A patch of aromatic rings, methionines and glycine-bearing loops poses a double problem: a partner must cover the nonpolar surface without stranding the backbone groups that need hydrogen bonds. Such a site, on a DUF4440 domain-containing protein from Burkholderiales, was the target of the nanobody (VHH) followed here. All structures and binding outcomes were predictions, with no measurements behind them.

Target: MPRPLNEQQAIHALYSRMHRAMVASDTRTLASMLTDDFCLVHMTGYDQPRSEWLAHIESGQMRYHNSVEEDVVVKVDGNKATLRGRNRVNADIWGARGIWPLQLDIDLTLHDGQWLMSGARASTY

Starting nanobody: QVQLVETGGGLVQPGGSLRLSCTASGFTFSKRWMTWYRQAPGKQRELVAVISNDGDFTNYTDSVRGRFTISRDNTKNMVYLQMNSLKPEDTAVYYCNVFMTNSWGQGTQVTVSS

Predicted complex (target, then binder):
């Protein structure tokens, strides 16, 4: 049976799955990838708590229509990792519709053999 | 708490101009993105324009692009909407809003009619 190739590939796969869950509005899957204290820092300067981000996806105030991955860089250091992901995301954010060139800088920590996202910062590229 | 007061609405003929103002207080204005929304009778509230905290990024709904200009003055805690080439379909109550929040003012009525 094939084994996972390395931690970088596992973390990249997690990032890809996160985007698919965002597009599907699958907040249960999203929640399973996040630490309890996860916070999303928007490019607007707003620090959005985990529960609020998930609630806004459920309500449709943050609707992701599709996402195309362009670049991902992963760095692993023991039980911690960082990921810089760049996707073209077609989204409606509180009525601001468009294709967002979204960069996410994600911090990850290893919890009981599972990588979880502990925080993310959004910007454009 | 957040307070937003819109002014500058009125009755104007098609092709005319109006400038809306929004006075903001109760939060750190210079750190927040600001928006104008509008709501016509019987319709849902829709985004008109958005401006970043420093003013370097703006965007508009397609129906107003090229006619409306959003701007801000962080020294006065003010947001503006310059509305040119007004059309009957621009008739609505216009609301100032702190982007990605449910912080609303009472709005200002704009009526475009001959």
């Amino acid at each position: 049976m094939p084994r996972p190739l390395n931690e970088q590939q596992a973390i990249h796969a997690l990032y890809s799955r996160m985007h698919r869950a965002m597009v599907a509005s699958d907040t249960r899957t999203l929640a399973s990838m996040l630490t309890d204290d996860f916070c999303l820092v928007h490019m607007t300067g707003y620090d959005q708590p985990r529960s609020e981000w998930l609630a806004h996806i459920e309500s449709g105030q943050m609707r992701y229509h599709n996402s195309v991955e362009e670049d991902v860089v992963v760095k692993v250091d023991g039980n911690k990792a960082t990921l810089r992901g760049r996707n073209r995301v077609n989204a409606d954010i509180w009525g601001a519709r468009g294709i967002w060139p979204l960069q996410l800088d994600i911090d990850l920590t290893l919890h009981d053999g599972q990588w979880l996202m502990s925080g993310a910062r959004a910007s454009t590229y | 708490q957040v307070q937003l007061v819109e002014t500058g609405g009125g009755l104007v003929q098609p092709g005319g101009s109006l400038r809306l103002s929004c006075t903001a207080s109760g939060f750190t204005f210079s750190k927040r993105w600001m928006t104008w929304y509008r709501q016509a009778p019987g319709k849902q509230r829709e985004l008109v324009a958005v401006i970043s905290n420093d003013g370097d990024f703006t965007n508009y709904t397609d129906s107003v692009r090229g006619r409306f200009t959003i701007s801000r003055d962080n020294t006065k805690n003010m947001v503006y909407l310059q509305m040119n080439s007004l059309k009957p379909e621009d008739t609505a109550v216009y609301y100032c809003n702190v982007f990605m929040t449910n912080s609303w003012g009472q709005g200002t009525q704009v009526t475009v009619s001959s």

Numbering runs sequentially along each chain, rather than by an antibody scheme. Each mutant was made from and compared with the working design, the best so far.

## Positions 33 and 102

W33M/N102I was predicted to diminish binding. In the starting nanobody, Trp33 of CDR1 lay against target Met43 and Thr44, while Asn102 of CDR3 grazed target Trp94. The mutant could not be placed reliably, and neither mutation could be blamed alone.

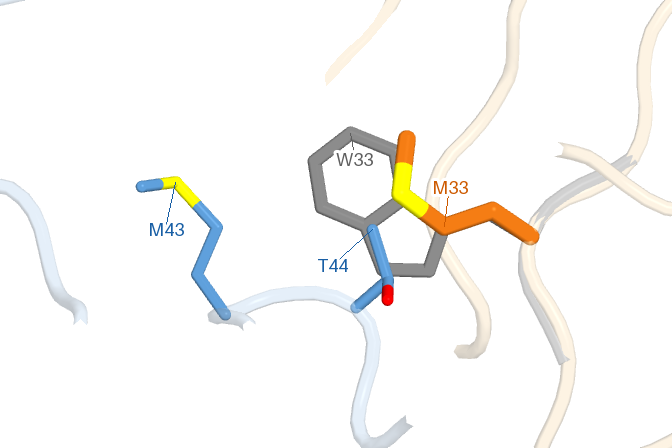
W33M overlaid on the earlier pose near target Met43 and Thr44, with the old side chain gray, the new one orange and target residues blue. In every panel, a dashed line is a polar contact in that particular model; the description keeps to bonds found in a majority of the models.

## Glutamate at 33

W33E was inferior by the score. Trp33's contacts gave way to an uncertain binding mode, perhaps because a carboxylate is costly to desolvate beside target Met43.

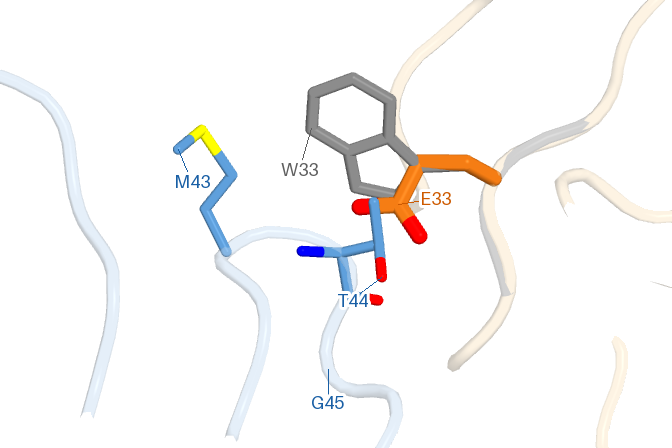
W33E overlaid on the earlier pose, with target Met43, Thr44 and Gly45.

## Glycine at 33

W33G was predicted to boost binding greatly and became the working design. Gly33 only brushed target Thr44, but the nanobody shifted: its Arg32 met target Tyr46, its Ser52 met Thr44, and its Asn53 formed a backbone-to-backbone hydrogen bond with Thr44. Binder Phe99 and Met100 gave up contacts with target Ala96 and Ile93, respectively. Removing the side chain probably allowed an approach that tryptophan, methionine and glutamate all obstructed.

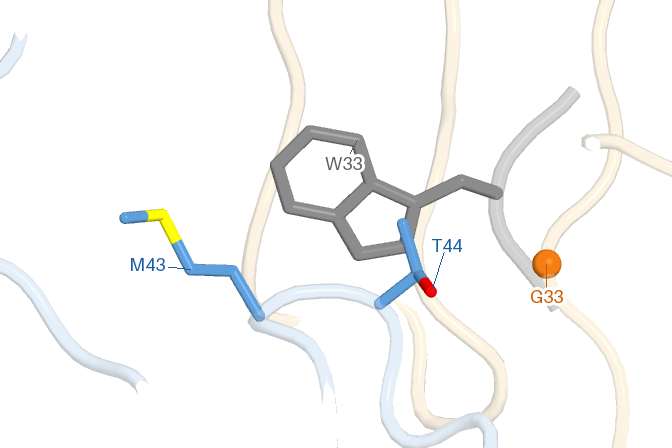
W33G beside target Met43 and Thr44.

## Positions 52 and 100

With S52H/M100T, the modelled interface deteriorated sharply. Binder Ser52 had rested on target Thr44, and binder Met100 among target His42, Tyr46, Met62 and Trp94; no dependable pose remained. Crowding by histidine or the shorter reach of threonine could have been responsible.

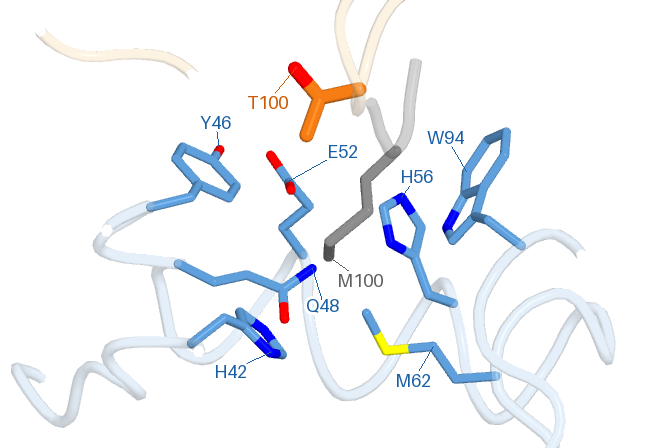
M100T overlaid on the earlier pose, near target His42, Tyr46, Met62 and Trp94.

## Methionine at 102

N102M was superior by the score and was carried forward. Both side chains contacted target Trp94, and binder Met100 lost its contact with target Tyr46. The gain plausibly came from contact quality, since a flexible thioether suits an indole ring and sheds water more easily than an amide.

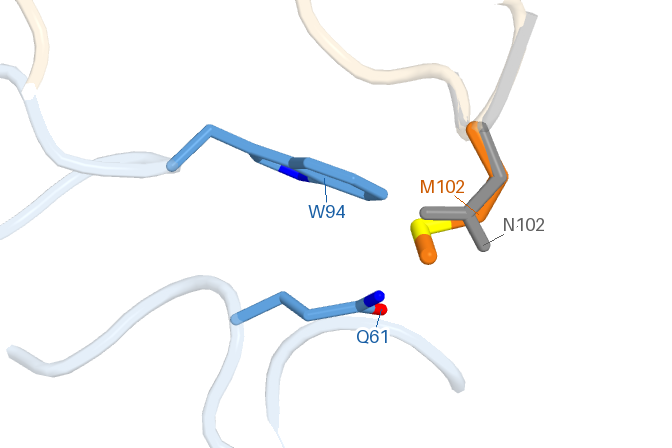
N102M with target Gln61 and Trp94.

## Threonine at 52

S52T was predicted to diminish binding severely. Serine in CDR2 had fitted against target Thr44, whereas the mutant had no trustworthy placement. Threonine adds only a methyl group, suggesting little room for branching here.

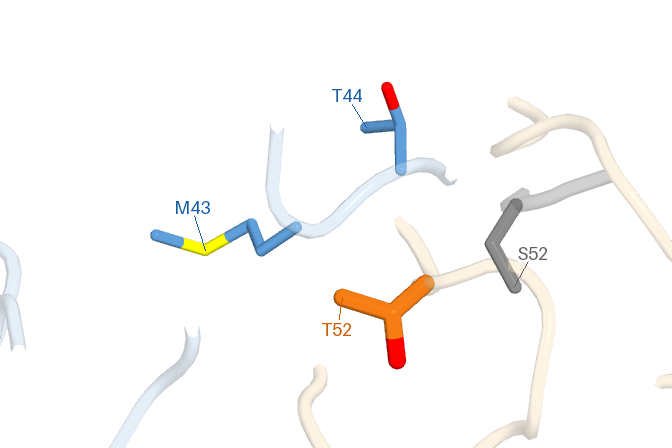
S52T next to target Met43 and Thr44.

## Positions 99 and 101

F99Y/T101N was about level by the score and was not kept. Binder Phe99 had contacted target Thr44, Ile93 and Trp94; tyrosine met His42, Thr44 and Tyr46 instead. Binder residue 101 skimmed Trp94 in either form. The nanobody's Met100 gained target Tyr46 and His56 while its Asn53 lost target Gly45, so the changes may have cancelled.

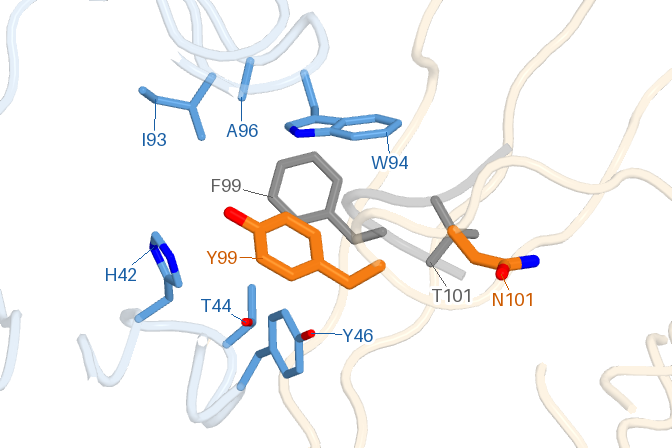
F99Y/T101N among target His42, Thr44, Tyr46, Ile93 and Trp94.

## Aspartate at 53

N53D was far inferior by the score. Aspartate retained both the backbone hydrogen bond to target Thr44 and the contact with Gly45, so the contacts did not explain the loss. An unwelcome negative charge was one possibility.

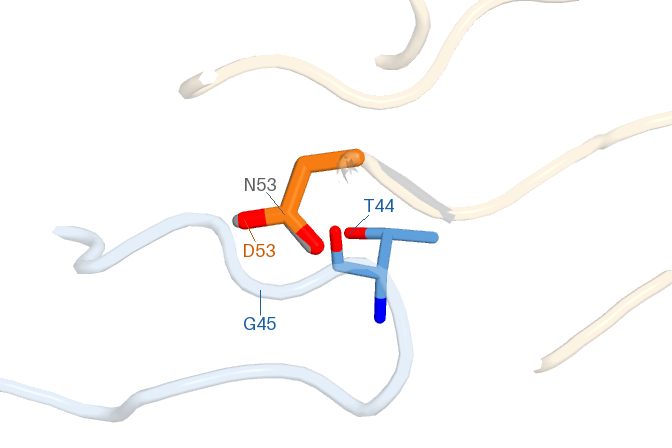
N53D beside target Thr44 and Gly45.

## Lysine at 53

N53K left predicted binding essentially unchanged, and the working design stood. The contacts with target Thr44 and Gly45 persisted, and binder Met100 regained target Tyr46. A flexible cation was apparently tolerated without advantage.

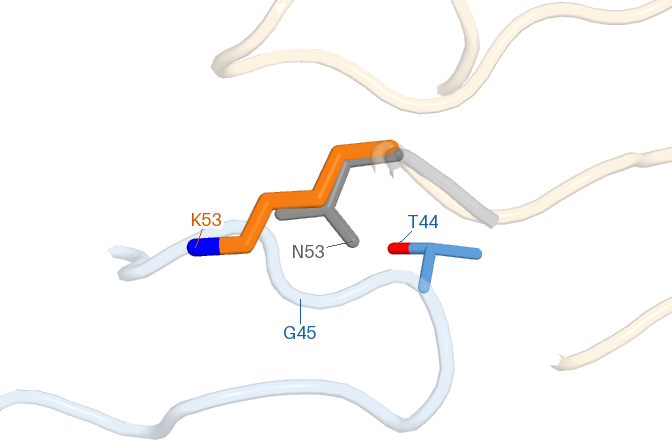
N53K with target Thr44 and Gly45.

## Tyrosine at 53

N53Y was predicted to diminish binding greatly. The same contacts with target Thr44 and Gly45 survived, leaving the cause unclear. As with aspartate, an intact backbone hydrogen bond did not make the side chain irrelevant.

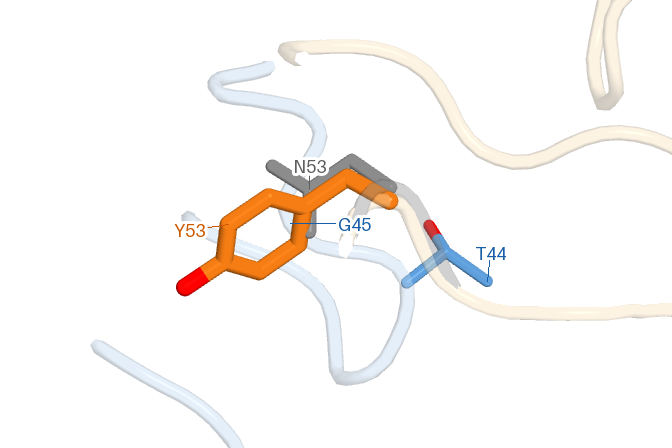
N53Y near target Thr44 and Gly45.

## Lysine at 100

The modelled interface deteriorated badly with M100K. Methionine had nestled against target His42, Met62 and Trp94, and its replacement left the pose unresolved. Lysine is similarly long and flexible, so burying its charge in this largely nonpolar niche was the likely penalty.

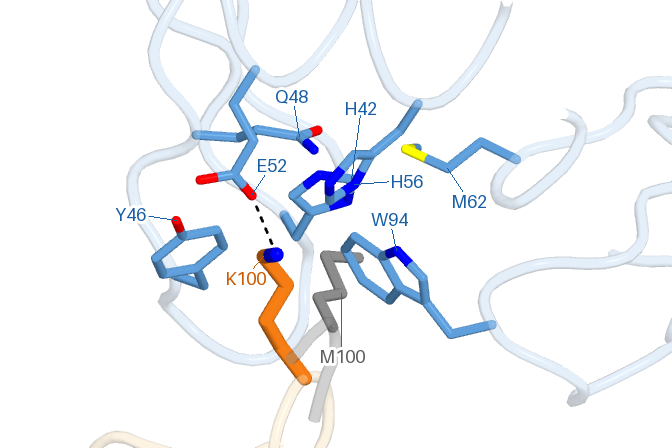
M100K amid target His42, Tyr46, Met62 and Trp94.

## Tryptophan at 31

By the score, K31W was far inferior. Binder Lys31 had made only glancing contact with target Gly45 and Tyr46, yet the mutant lacked a credible pose. Such light contacts explained little; the indole may have disturbed CDR1.

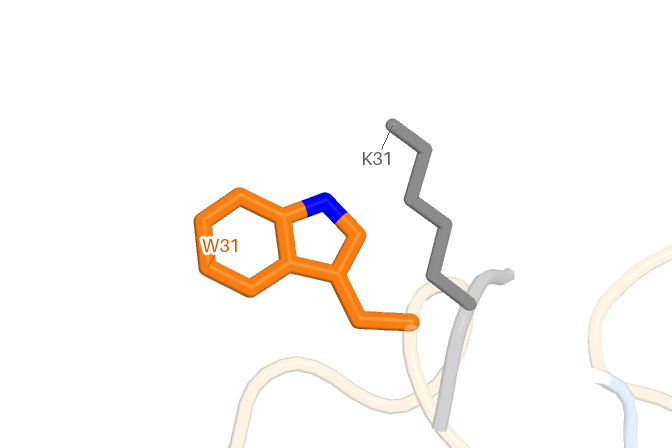
K31W, with no target residue close enough to be drawn.

## Positions 32 and 53

R32Y/N53Q was predicted to diminish binding steeply. Binder Arg32 had leaned on target Tyr46, and Asn53 had engaged target Thr44 and Gly45. With both replaced, the docking became uncertain, and their effects could not be separated.

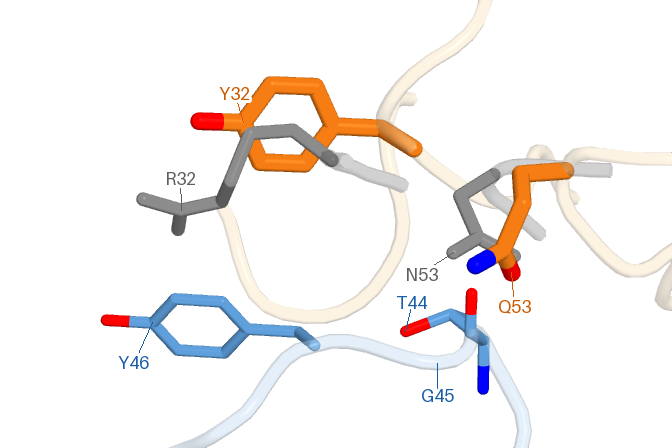
R32Y/N53Q with target Thr44, Gly45 and Tyr46.

## Positions 53 and 99

N53G/F99A made the modelled interface deteriorate drastically, and no reliable arrangement emerged. Alanine removed the ring that had covered target Thr44, Ile93 and Trp94, while glycine may have loosened the CDR2 backbone bonded to Thr44. Either could have contributed.

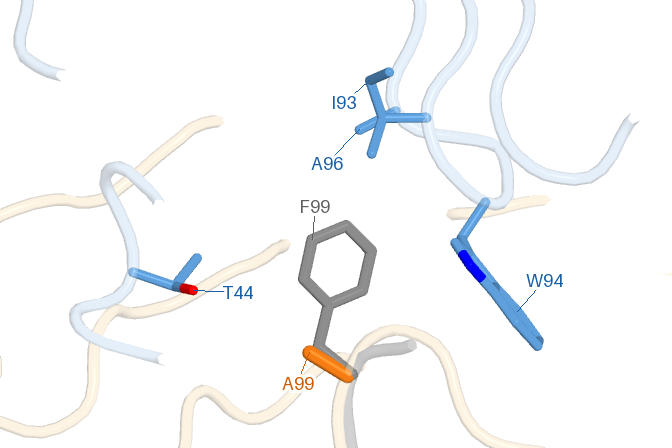
F99A overlaid on the earlier pose, with target Thr44, Ile93, Trp94 and Ala96.

## Phenylalanine at 50

V50F proved greatly inferior by the score. Binder Val50 had scarcely reached target Thr44, and the mutant could not be positioned with confidence. A rigid ring probably exceeded the available space.

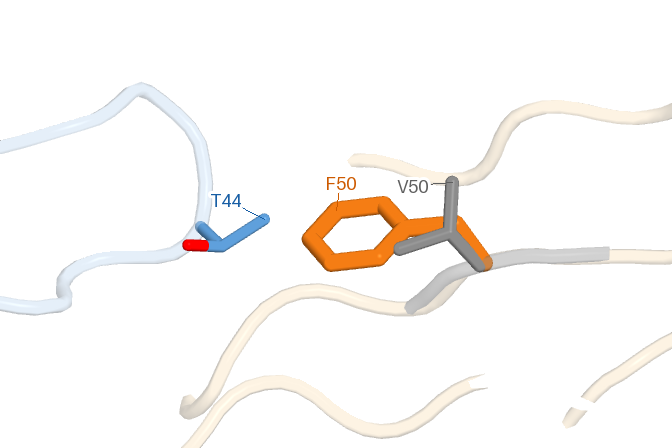
V50F overlaid on the earlier pose beside target Thr44.

## Positions 50 and 59

V50L/N59W was predicted to boost binding, and both mutations entered the working design. Leu50 settled against target Thr44, seemingly filling a gap too small for phenylalanine. Whereas binder Asn59 had contacted only target Trp100, Trp59 also reached Ala96 and hydrogen-bonded to the backbone of Arg97; an indole offers both a broad face and a hydrogen-bond donor. Binder Met100 also recovered target Tyr46. Neither mutation could be credited alone.

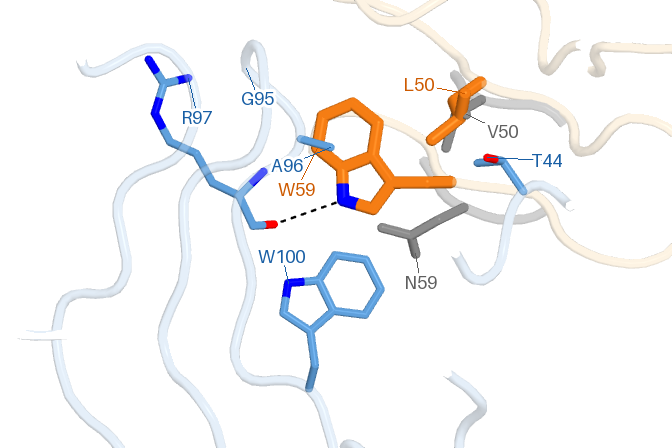
V50L/N59W with target Thr44, Gly95, Ala96, Arg97 and Trp100.

## Leucine at 99

The modelled interface deteriorated with F99L. Leucine kept target Thr44 but lost Ile93 and Trp94, and binder Leu50 lost its contact with Thr44. The aromatic ring's breadth appeared necessary to bridge these two target segments.

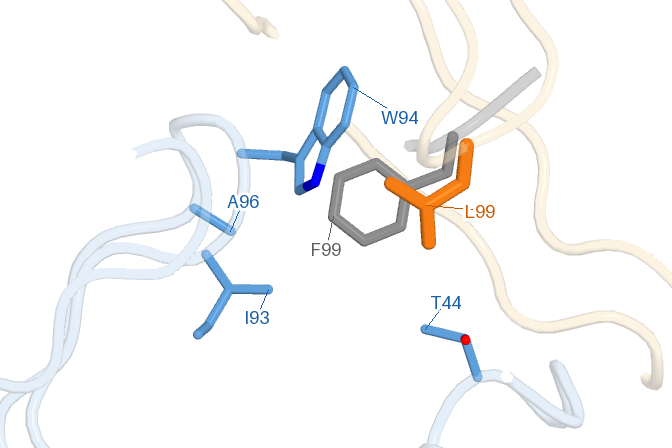
F99L among target Thr44, Ile93, Trp94 and Ala96.

## Positions 32 and 59

R32Y/W59N was far inferior by the score. Binder Arg32 had contacted target Tyr46, and Trp59 had engaged target Ala96, Arg97 and Trp100; the mutant had no convincing pose. Because Asn59 had been tolerated earlier, suspicion fell on Tyr32, although it was never tested alone.

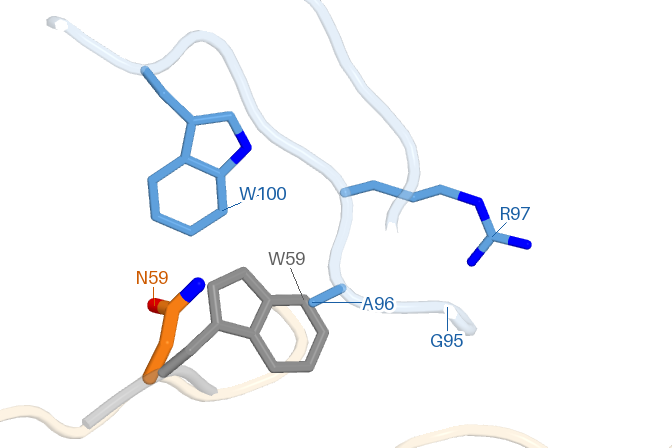
W59N overlaid on the earlier pose, with target Gly95, Ala96, Arg97 and Trp100.

## What the predictions favored

The best design, W33G/V50L/N59W/N102M, was far superior to the start by the score, and its interface was modelled with confidence.

Final nanobody: QVQLVETGGGLVQPGGSLRLSCTASGFTFSKRGMTWYRQAPGKQRELVALISNDGDFTWYTDSVRGRFTISRDNTKNMVYLQMNSLKPEDTAVYYCNVFMTMSWGQGTQVTVSS

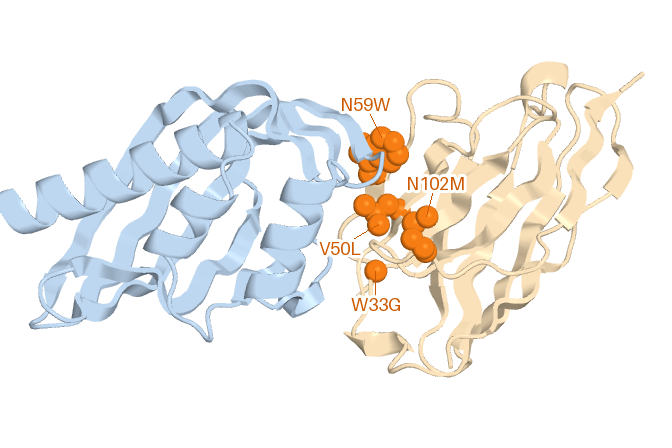
The final complex, with the target pale blue, the binder pale orange and side chains differing from the start as orange spheres.

The predictions favored a nonpolar CDR3: an aromatic ring at 99 bridging target Thr44, Ile93 and Trp94, methionine at 100 among target His42, Tyr46, Met62 and Trp94, and methionine at 102 against Trp94. They also favored glycine at binder position 33, serine at 52, asparagine or lysine at 53, and Leu50 paired with Trp59, with Arg32 retained against target Tyr46.

Three untested binder residues completed the interface. Tyr37 hydrogen-bonded to the backbone of target Trp94, Leu47 covered target Gly95 and Ala96, and Phe57 met target Met43 and Trp100.

On the binder, the predictions argued against bulk at 33, tryptophan at 31, phenylalanine at 50, branching at 52, aspartate or tyrosine at 53, a smaller side chain at 99 and positive charge at 100. Overall, they favored small residues where the nanobody approached target Thr44 closely, surrounded by nonpolar contacts and hydrogen bonds to the target's backbone.